Designing a minibinder against a Natronococcus CBS-domain protein

The target is a putative signal transduction protein with CBS domains from Natronococcus.

Target sequence: MSYPIRVADVMSAPVVTAAPNETVADAAGILLEEDINSVVIVEADEVDEVHKVVGIATGTDLIRALDRSESPREKLLADVMSAPVATTDPAAELKDALETMHDHGVARLVVVEDDRLVGLVSTDDVIRYAPQVFHRRTLATGYESRPQYRARQETEYEHADWTFECSTVSADGLSVGDRAEFSKTISEADVRSFATASGDTNRLHLDERYAGETRFGRRIVHGTLVSGLISAALARLPGVTIYVSQDLAFLAPLDLGERVTAVCEIVGEIGDRKFELTTDVLDSDGERVLEGEATVLVDDEPETATVEVEAIA

Starting binder sequence: RDLRERLMRFKERVREHFPDEEVLEFFIILVRVLKRQNDSEEFEEILKFFERVKEKRKKRKKR

All structures and effects on binding here are computed, so they are plausible estimates rather than measurements.

Problem. The starting design has no reliably predicted position on the target, so binder Arg36, in helix 2, has no partners we can name. What happens on mutating Arg36 to Gln?

Solution. The mutation is predicted to stabilize the complex, and this design becomes the incumbent, the best so far and the basis for the next step. Gln36 rests against target His102 and hydrogen bonds to its backbone. A shorter, neutral amide probably fits here more easily than a long, charged side chain.

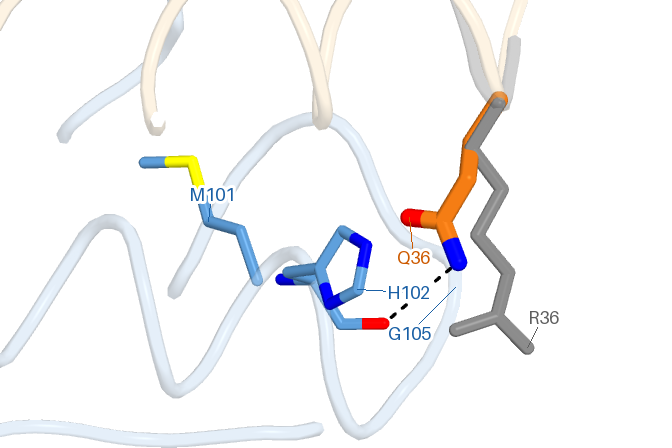
Arg36 to Gln near target Met101, His102 and Gly105, with the old side chain gray, the new one orange and target residues blue. Each close-up shows one of several predicted models, with close polar atoms joined by dashes; the text counts only contacts that most of the models share.

Problem. Binder Pro19, in a loop, touches target Phe134, while Leu30 in helix 2 meets target Leu98, Thr123 and Val126. What follows from Pro19 to Leu with Leu30 to Ile?

Solution. Predicted affinity is lower, and the incumbent stays. The variant has no dependable placement. Losing proline may loosen the loop, or isoleucine's branch near the backbone may fit poorly; this step cannot separate the two.

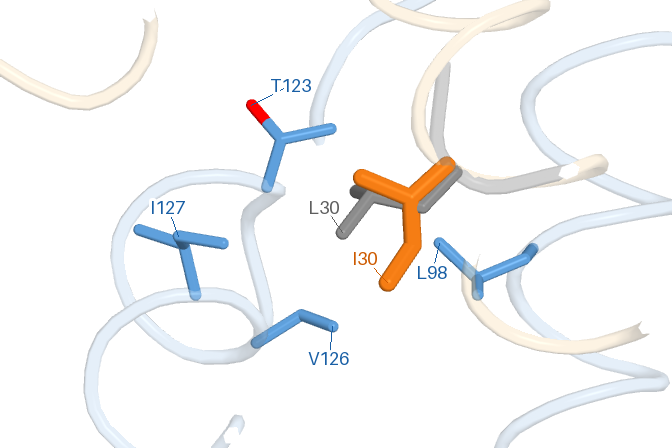
Leu30 to Ile beside target Leu98, Thr123, Val126 and Ile127.

Problem. Ile29, in binder helix 2, lies against target Leu98, Glu99 and His102. Does Ile29 to Leu make a difference?

Solution. Computed binding is essentially unchanged, so Ile29 remains. Leucine reaches the same target residues, suggesting that this spot accepts either shape of a medium-sized hydrophobic side chain.

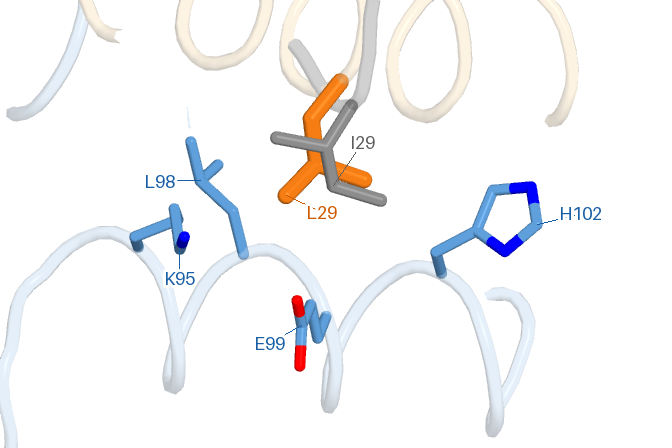
Ile29 to Leu beside target Lys95, Leu98, Glu99 and His102.

Problem. Arg4, in binder helix 1, has no consistent target partner, and Val23 in helix 2 touches target Phe134. How do Arg4 to Glu and Val23 to Ile fare together?

Solution. The variant is expected to be a weaker binder and is dropped. Its position becomes uncertain. Reversing a charge could matter even without direct contact, or isoleucine could sit awkwardly against Phe134.

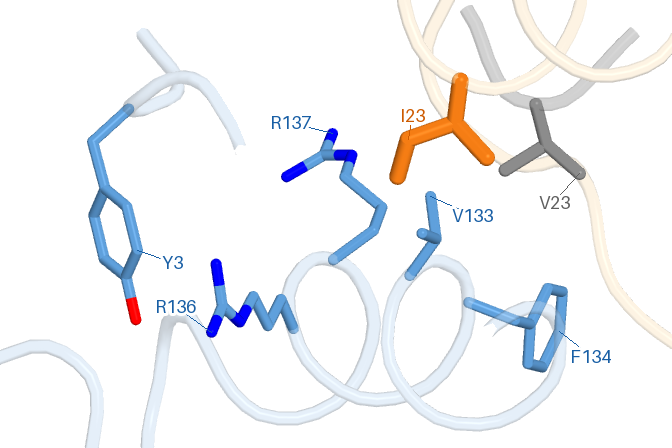
Val23 to Ile near target Tyr3, Val133, Phe134 and Arg137.

Problem. Binder Leu7, in helix 1, contacts target Ile127, and loop residue Pro19 contacts target Phe134. What should we expect from Leu7 to Arg with Pro19 to Gln?

Solution. Computed binding goes down sharply, and the incumbent stands. No clear bound arrangement emerges. Both mutations put polar groups where nonpolar side chains meet, and the cost of stripping water from those groups is a likely cause.

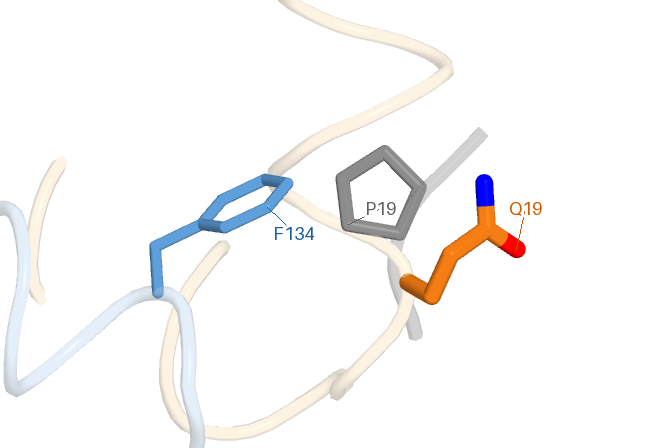
Pro19 to Gln beside target Phe134.

Problem. Glu12, in binder helix 1, makes no lasting contact with the target. What does Glu12 to Ala do?

Solution. Predicted affinity stays about level, and the mutation is not kept. Alanine finds no partner either. It generally favors helices, but that brings no evident benefit at this position.

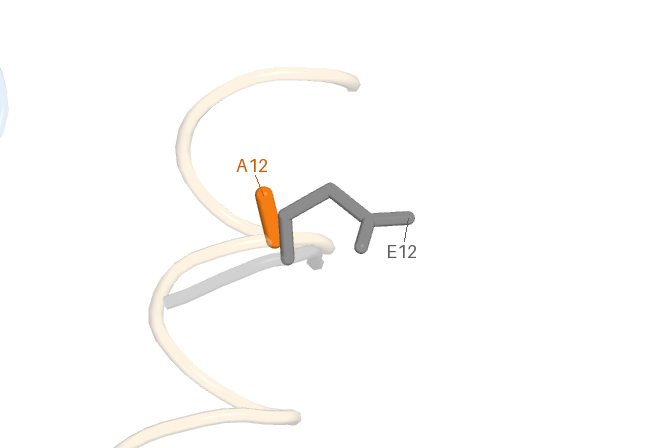
Glu12 to Ala, with no target residue near enough to draw.

Problem. Binder Arg13, in helix 1, touches target Phe134 and Asp285 and hydrogen bonds to the latter's backbone. Binder Gln36 bonds to the backbone of target His102. What comes of Arg13 to Ala with Gln36 to Ser?

Solution. The pair is predicted to destabilize the complex and is set aside. The binder cannot be placed with confidence. Both replacements are shorter and may fall short of their partners, though their separate effects are unknown.

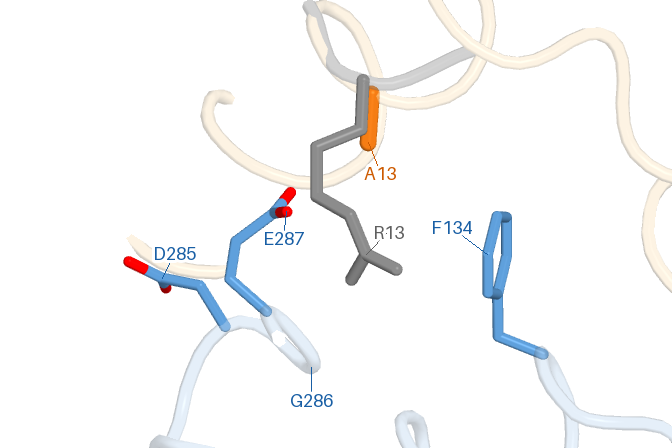
Arg13 to Ala near target Phe134, Asp285, Gly286 and Glu287.

Problem. In binder helix 2, Phe26 nestles among target Leu94, Lys95, Leu98, Val126 and Val133, whereas Arg32 only grazes target His102. What if we make Phe26 to Leu and Arg32 to Phe?

Solution. Predicted affinity is far lower, so neither is retained. The binding geometry becomes unclear. Leucine may fill the broad hydrophobic patch less well than a ring, while phenylalanine at the peripheral position 32 may have little to cover.

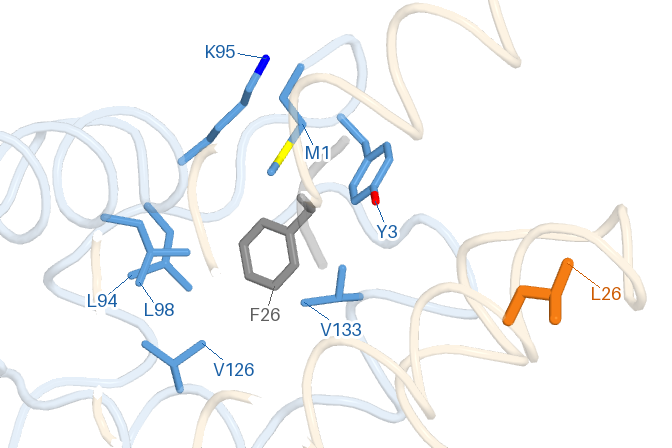
Phe26 to Leu among target Leu94, Lys95, Leu98, Val126 and Val133.

Problem. Binder Arg6, in helix 1, brushes target Ser284 and Asp285. Binder Gln37, in helix 2, hydrogen bonds to the backbone of target Gly105 and touches Val106 and Ala107. How does Arg6 to Tyr with Gln37 to Tyr turn out?

Solution. Computed binding goes down, leaving the incumbent in place. No trustworthy contacts can be read. A bulky ring may fail to reproduce glutamine's bond to the target loop, and removing a positive charge near Asp285 may also hurt.

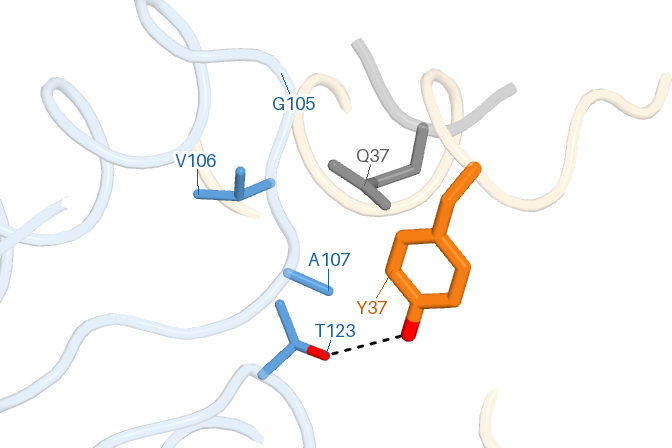
Gln37 to Tyr beside target Gly105, Val106, Ala107 and Thr123.

Problem. Early in binder helix 2, Glu22 hydrogen bonds to target Ser2, and Val23 leans on target Phe134. What is the effect of Glu22 to Met with Val23 to Glu?

Solution. A weaker binder is expected, and both mutations are discarded. The variant finds no well-defined seat. Methionine gives up glutamate's hydrogen-bonding group, and a carboxylate at position 23 is probably a poor neighbor for the target's aromatic ring.

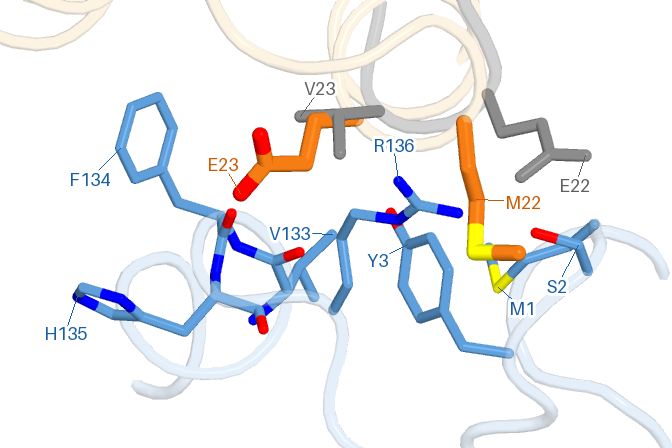
Glu22 to Met and Val23 to Glu near target Ser2, Tyr3, Val133 and Phe134.

Problem. Val33, in binder helix 2, sits among target Met101, His102 and Thr123, a turn from Gln37 and its bond to target Gly105. What about Val33 to Leu with Gln37 to Arg?

Solution. This step is predicted to destabilize the complex greatly, and the incumbent holds. The modelled placement is unreliable. Both side chains grow, so crowding is plausible, perhaps along with loss of the backbone hydrogen bond.

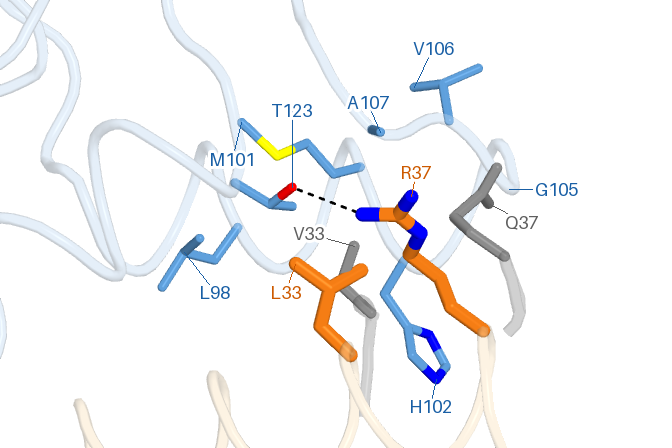
Val33 to Leu and Gln37 to Arg near target Met101, His102, Gly105 and Thr123.

Problem. Binder Phe26 occupies the patch around target Leu94, Leu98 and Val126, and binder Leu30 adjoins target Leu98, Thr123 and Val126. How do Phe26 to Met and Leu30 to Met compare?

Solution. Computed binding is about the same, and neither is adopted. Met26 keeps target Leu94, Lys95 and Leu98 but trades Val126 and Val133 for Ile5. Met30 adds target Ile127, while binder Ile29 exchanges target His102 for Lys95. Flexible methionine may adapt to this surface better than the branched replacements tried earlier, although those came with other mutations.

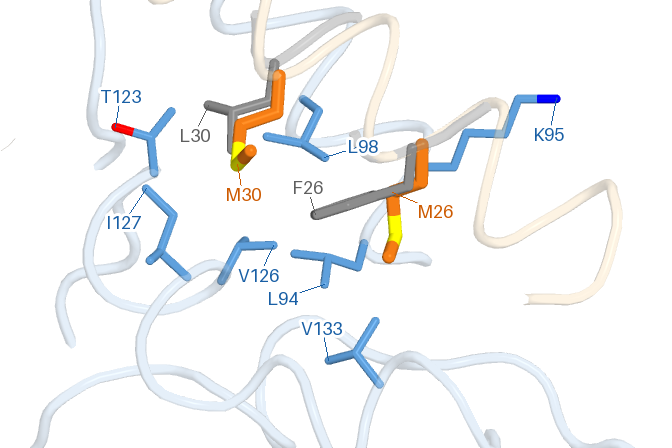
Phe26 to Met and Leu30 to Met among target Leu94, Leu98, Val126 and Ile127.

Problem. In binder helix 1, Arg6 skims target Ser284 and Asp285, while Arg13 touches target Phe134 and bonds to the Asp285 backbone. What results from Arg6 to Lys with Arg13 to Leu?

Solution. Predicted affinity is higher, and both mutations enter the incumbent. Lys6 forms a salt bridge with target Asp285 and touches Ile127, while Leu13 keeps the contact with Phe134. Binder Phe26 gains target Ala130, and binder Leu30 and Leu34 reach target Ile127 as Leu7 leaves it. The pair may divide the work well, with lysine serving the acid and leucine the ring, but neither can be credited alone.

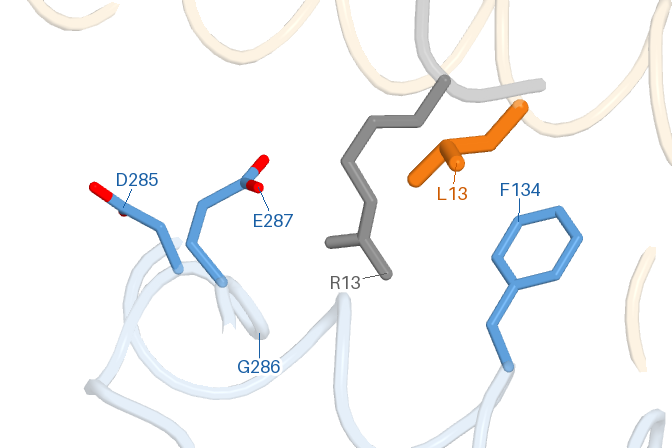
Arg13 to Leu near target Phe134, Asp285, Gly286 and Glu287.

Problem. In this incumbent, binder Glu22 forms a salt bridge with target Arg137, and binder Val23 contacts target Val133, Phe134 and Arg137. Where do Glu22 to Tyr and Val23 to Leu lead?

Solution. The design is expected to be a much stronger binder and becomes the incumbent. Tyr22 lies against target Lys95 and Phe134, and Leu23 against Phe134 and Leu139. Binder Leu3 gains target Asp124 and Arg128, Lys6 moves from target Ile127 to Arg128, and binder Leu13 and Pro19 release Phe134. Enclosing that ring with larger hydrophobic surfaces probably outweighs the lost salt bridge. Leucine may offer a reach that isoleucine lacks, though the accompanying mutations differ.

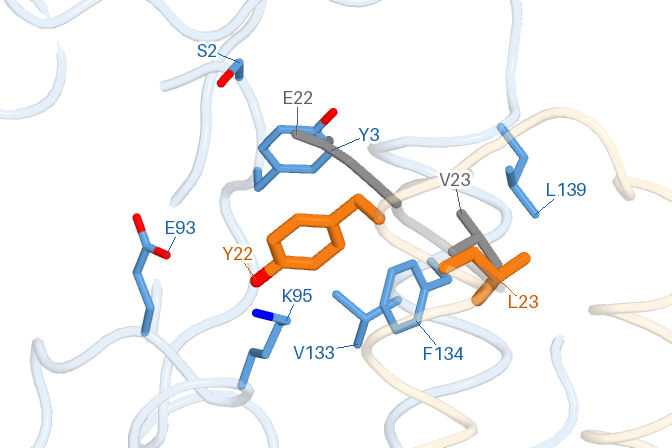
Glu22 to Tyr and Val23 to Leu near target Lys95, Val133, Phe134 and Leu139.

Problem. Phe10, in binder helix 1, covers target Ala130, Pro131 and Phe134, while binder loop residue Asp20 lightly meets target Thr138 and Leu139. What do Phe10 to Gln and Asp20 to Phe bring?

Solution. Computed binding drops steeply, and the incumbent is kept. No convincing bound position remains. Glutamine is probably a poor cover for this nonpolar stretch, and replacing aspartate may also disturb the binder's loop.

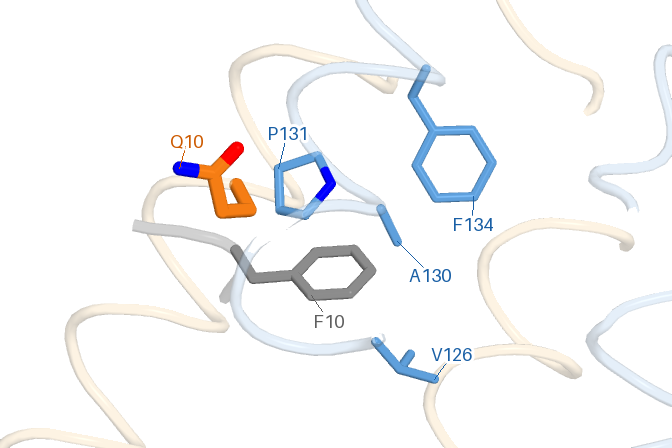
Phe10 to Gln beside target Val126, Ala130, Pro131 and Phe134.

Problem. Lys56, in binder helix 3, has no regular partner on the target. Does Lys56 to Glu matter?

Solution. Predicted affinity is much lower, so lysine stays. The binder shifts, and Glu56 just reaches target Val176. Binder Leu3 loses target Asp124 and Arg128, and Lys6 also loses Arg128, while Leu13 gains target Phe134 and Leu23 gains target Arg137. The contacts do not explain why this mutation moves the binder, though added negative charge may be unwelcome near an acidic target.

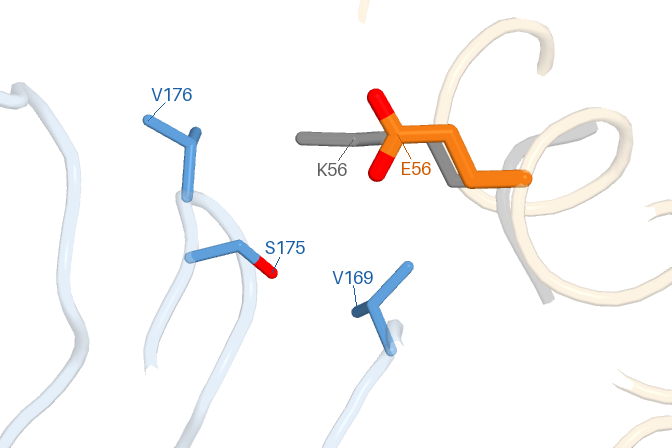
Lys56 to Glu near target Val169, Ser175 and Val176.

The best design overall carries Arg6 to Lys, Arg13 to Leu, Glu22 to Tyr, Val23 to Leu and Arg36 to Gln. Its predicted affinity is far higher than that of the start, and its interface is modelled with confidence.

Final binder sequence: RDLREKLMRFKELVREHFPDEYLLEFFIILVRVLKQQNDSEEFEEILKFFERVKEKRKKRKKR

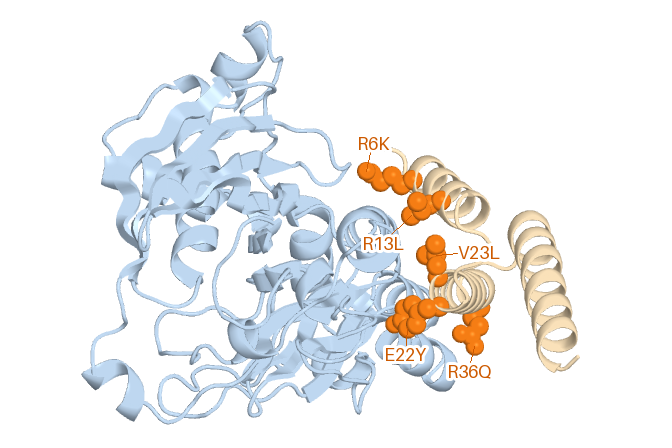
The final complex, with the target pale blue, the binder pale orange and side chains that differ from the start as orange spheres.

What, then, does this target want? The predictions favor a hydrophobic face on binder helix 2, where Phe26, Ile29, Leu30, Val33 and Leu34 cover the surface around target Leu98, Thr123, Val126 and Ile127. Leucine is tolerated at 29, as are methionines together at 26 and 30. They also favor surrounding target Phe134 with binder Phe10, Tyr22, Leu23 and Phe26, with Leu13 nearby on target Pro131 and Leu139.

At the edges, the favored chemistry is mostly polar. Binder Gln36 and Gln37 hydrogen bond to the target backbone at His102 and Gly105, and binder Lys6 and Arg9 pair with target Asp285. Binder Leu3 and Leu7 extend the contact along target Asp124, Ile127 and Arg128.

The predictions argue against polar replacements at binder positions 7, 10 and 23, larger residues at 33 and 37, and replacing Pro19 or putting leucine at 26, though all these warnings come from paired mutations. Single mutations support preferring glutamine to arginine at 36 and avoiding glutamate at 56.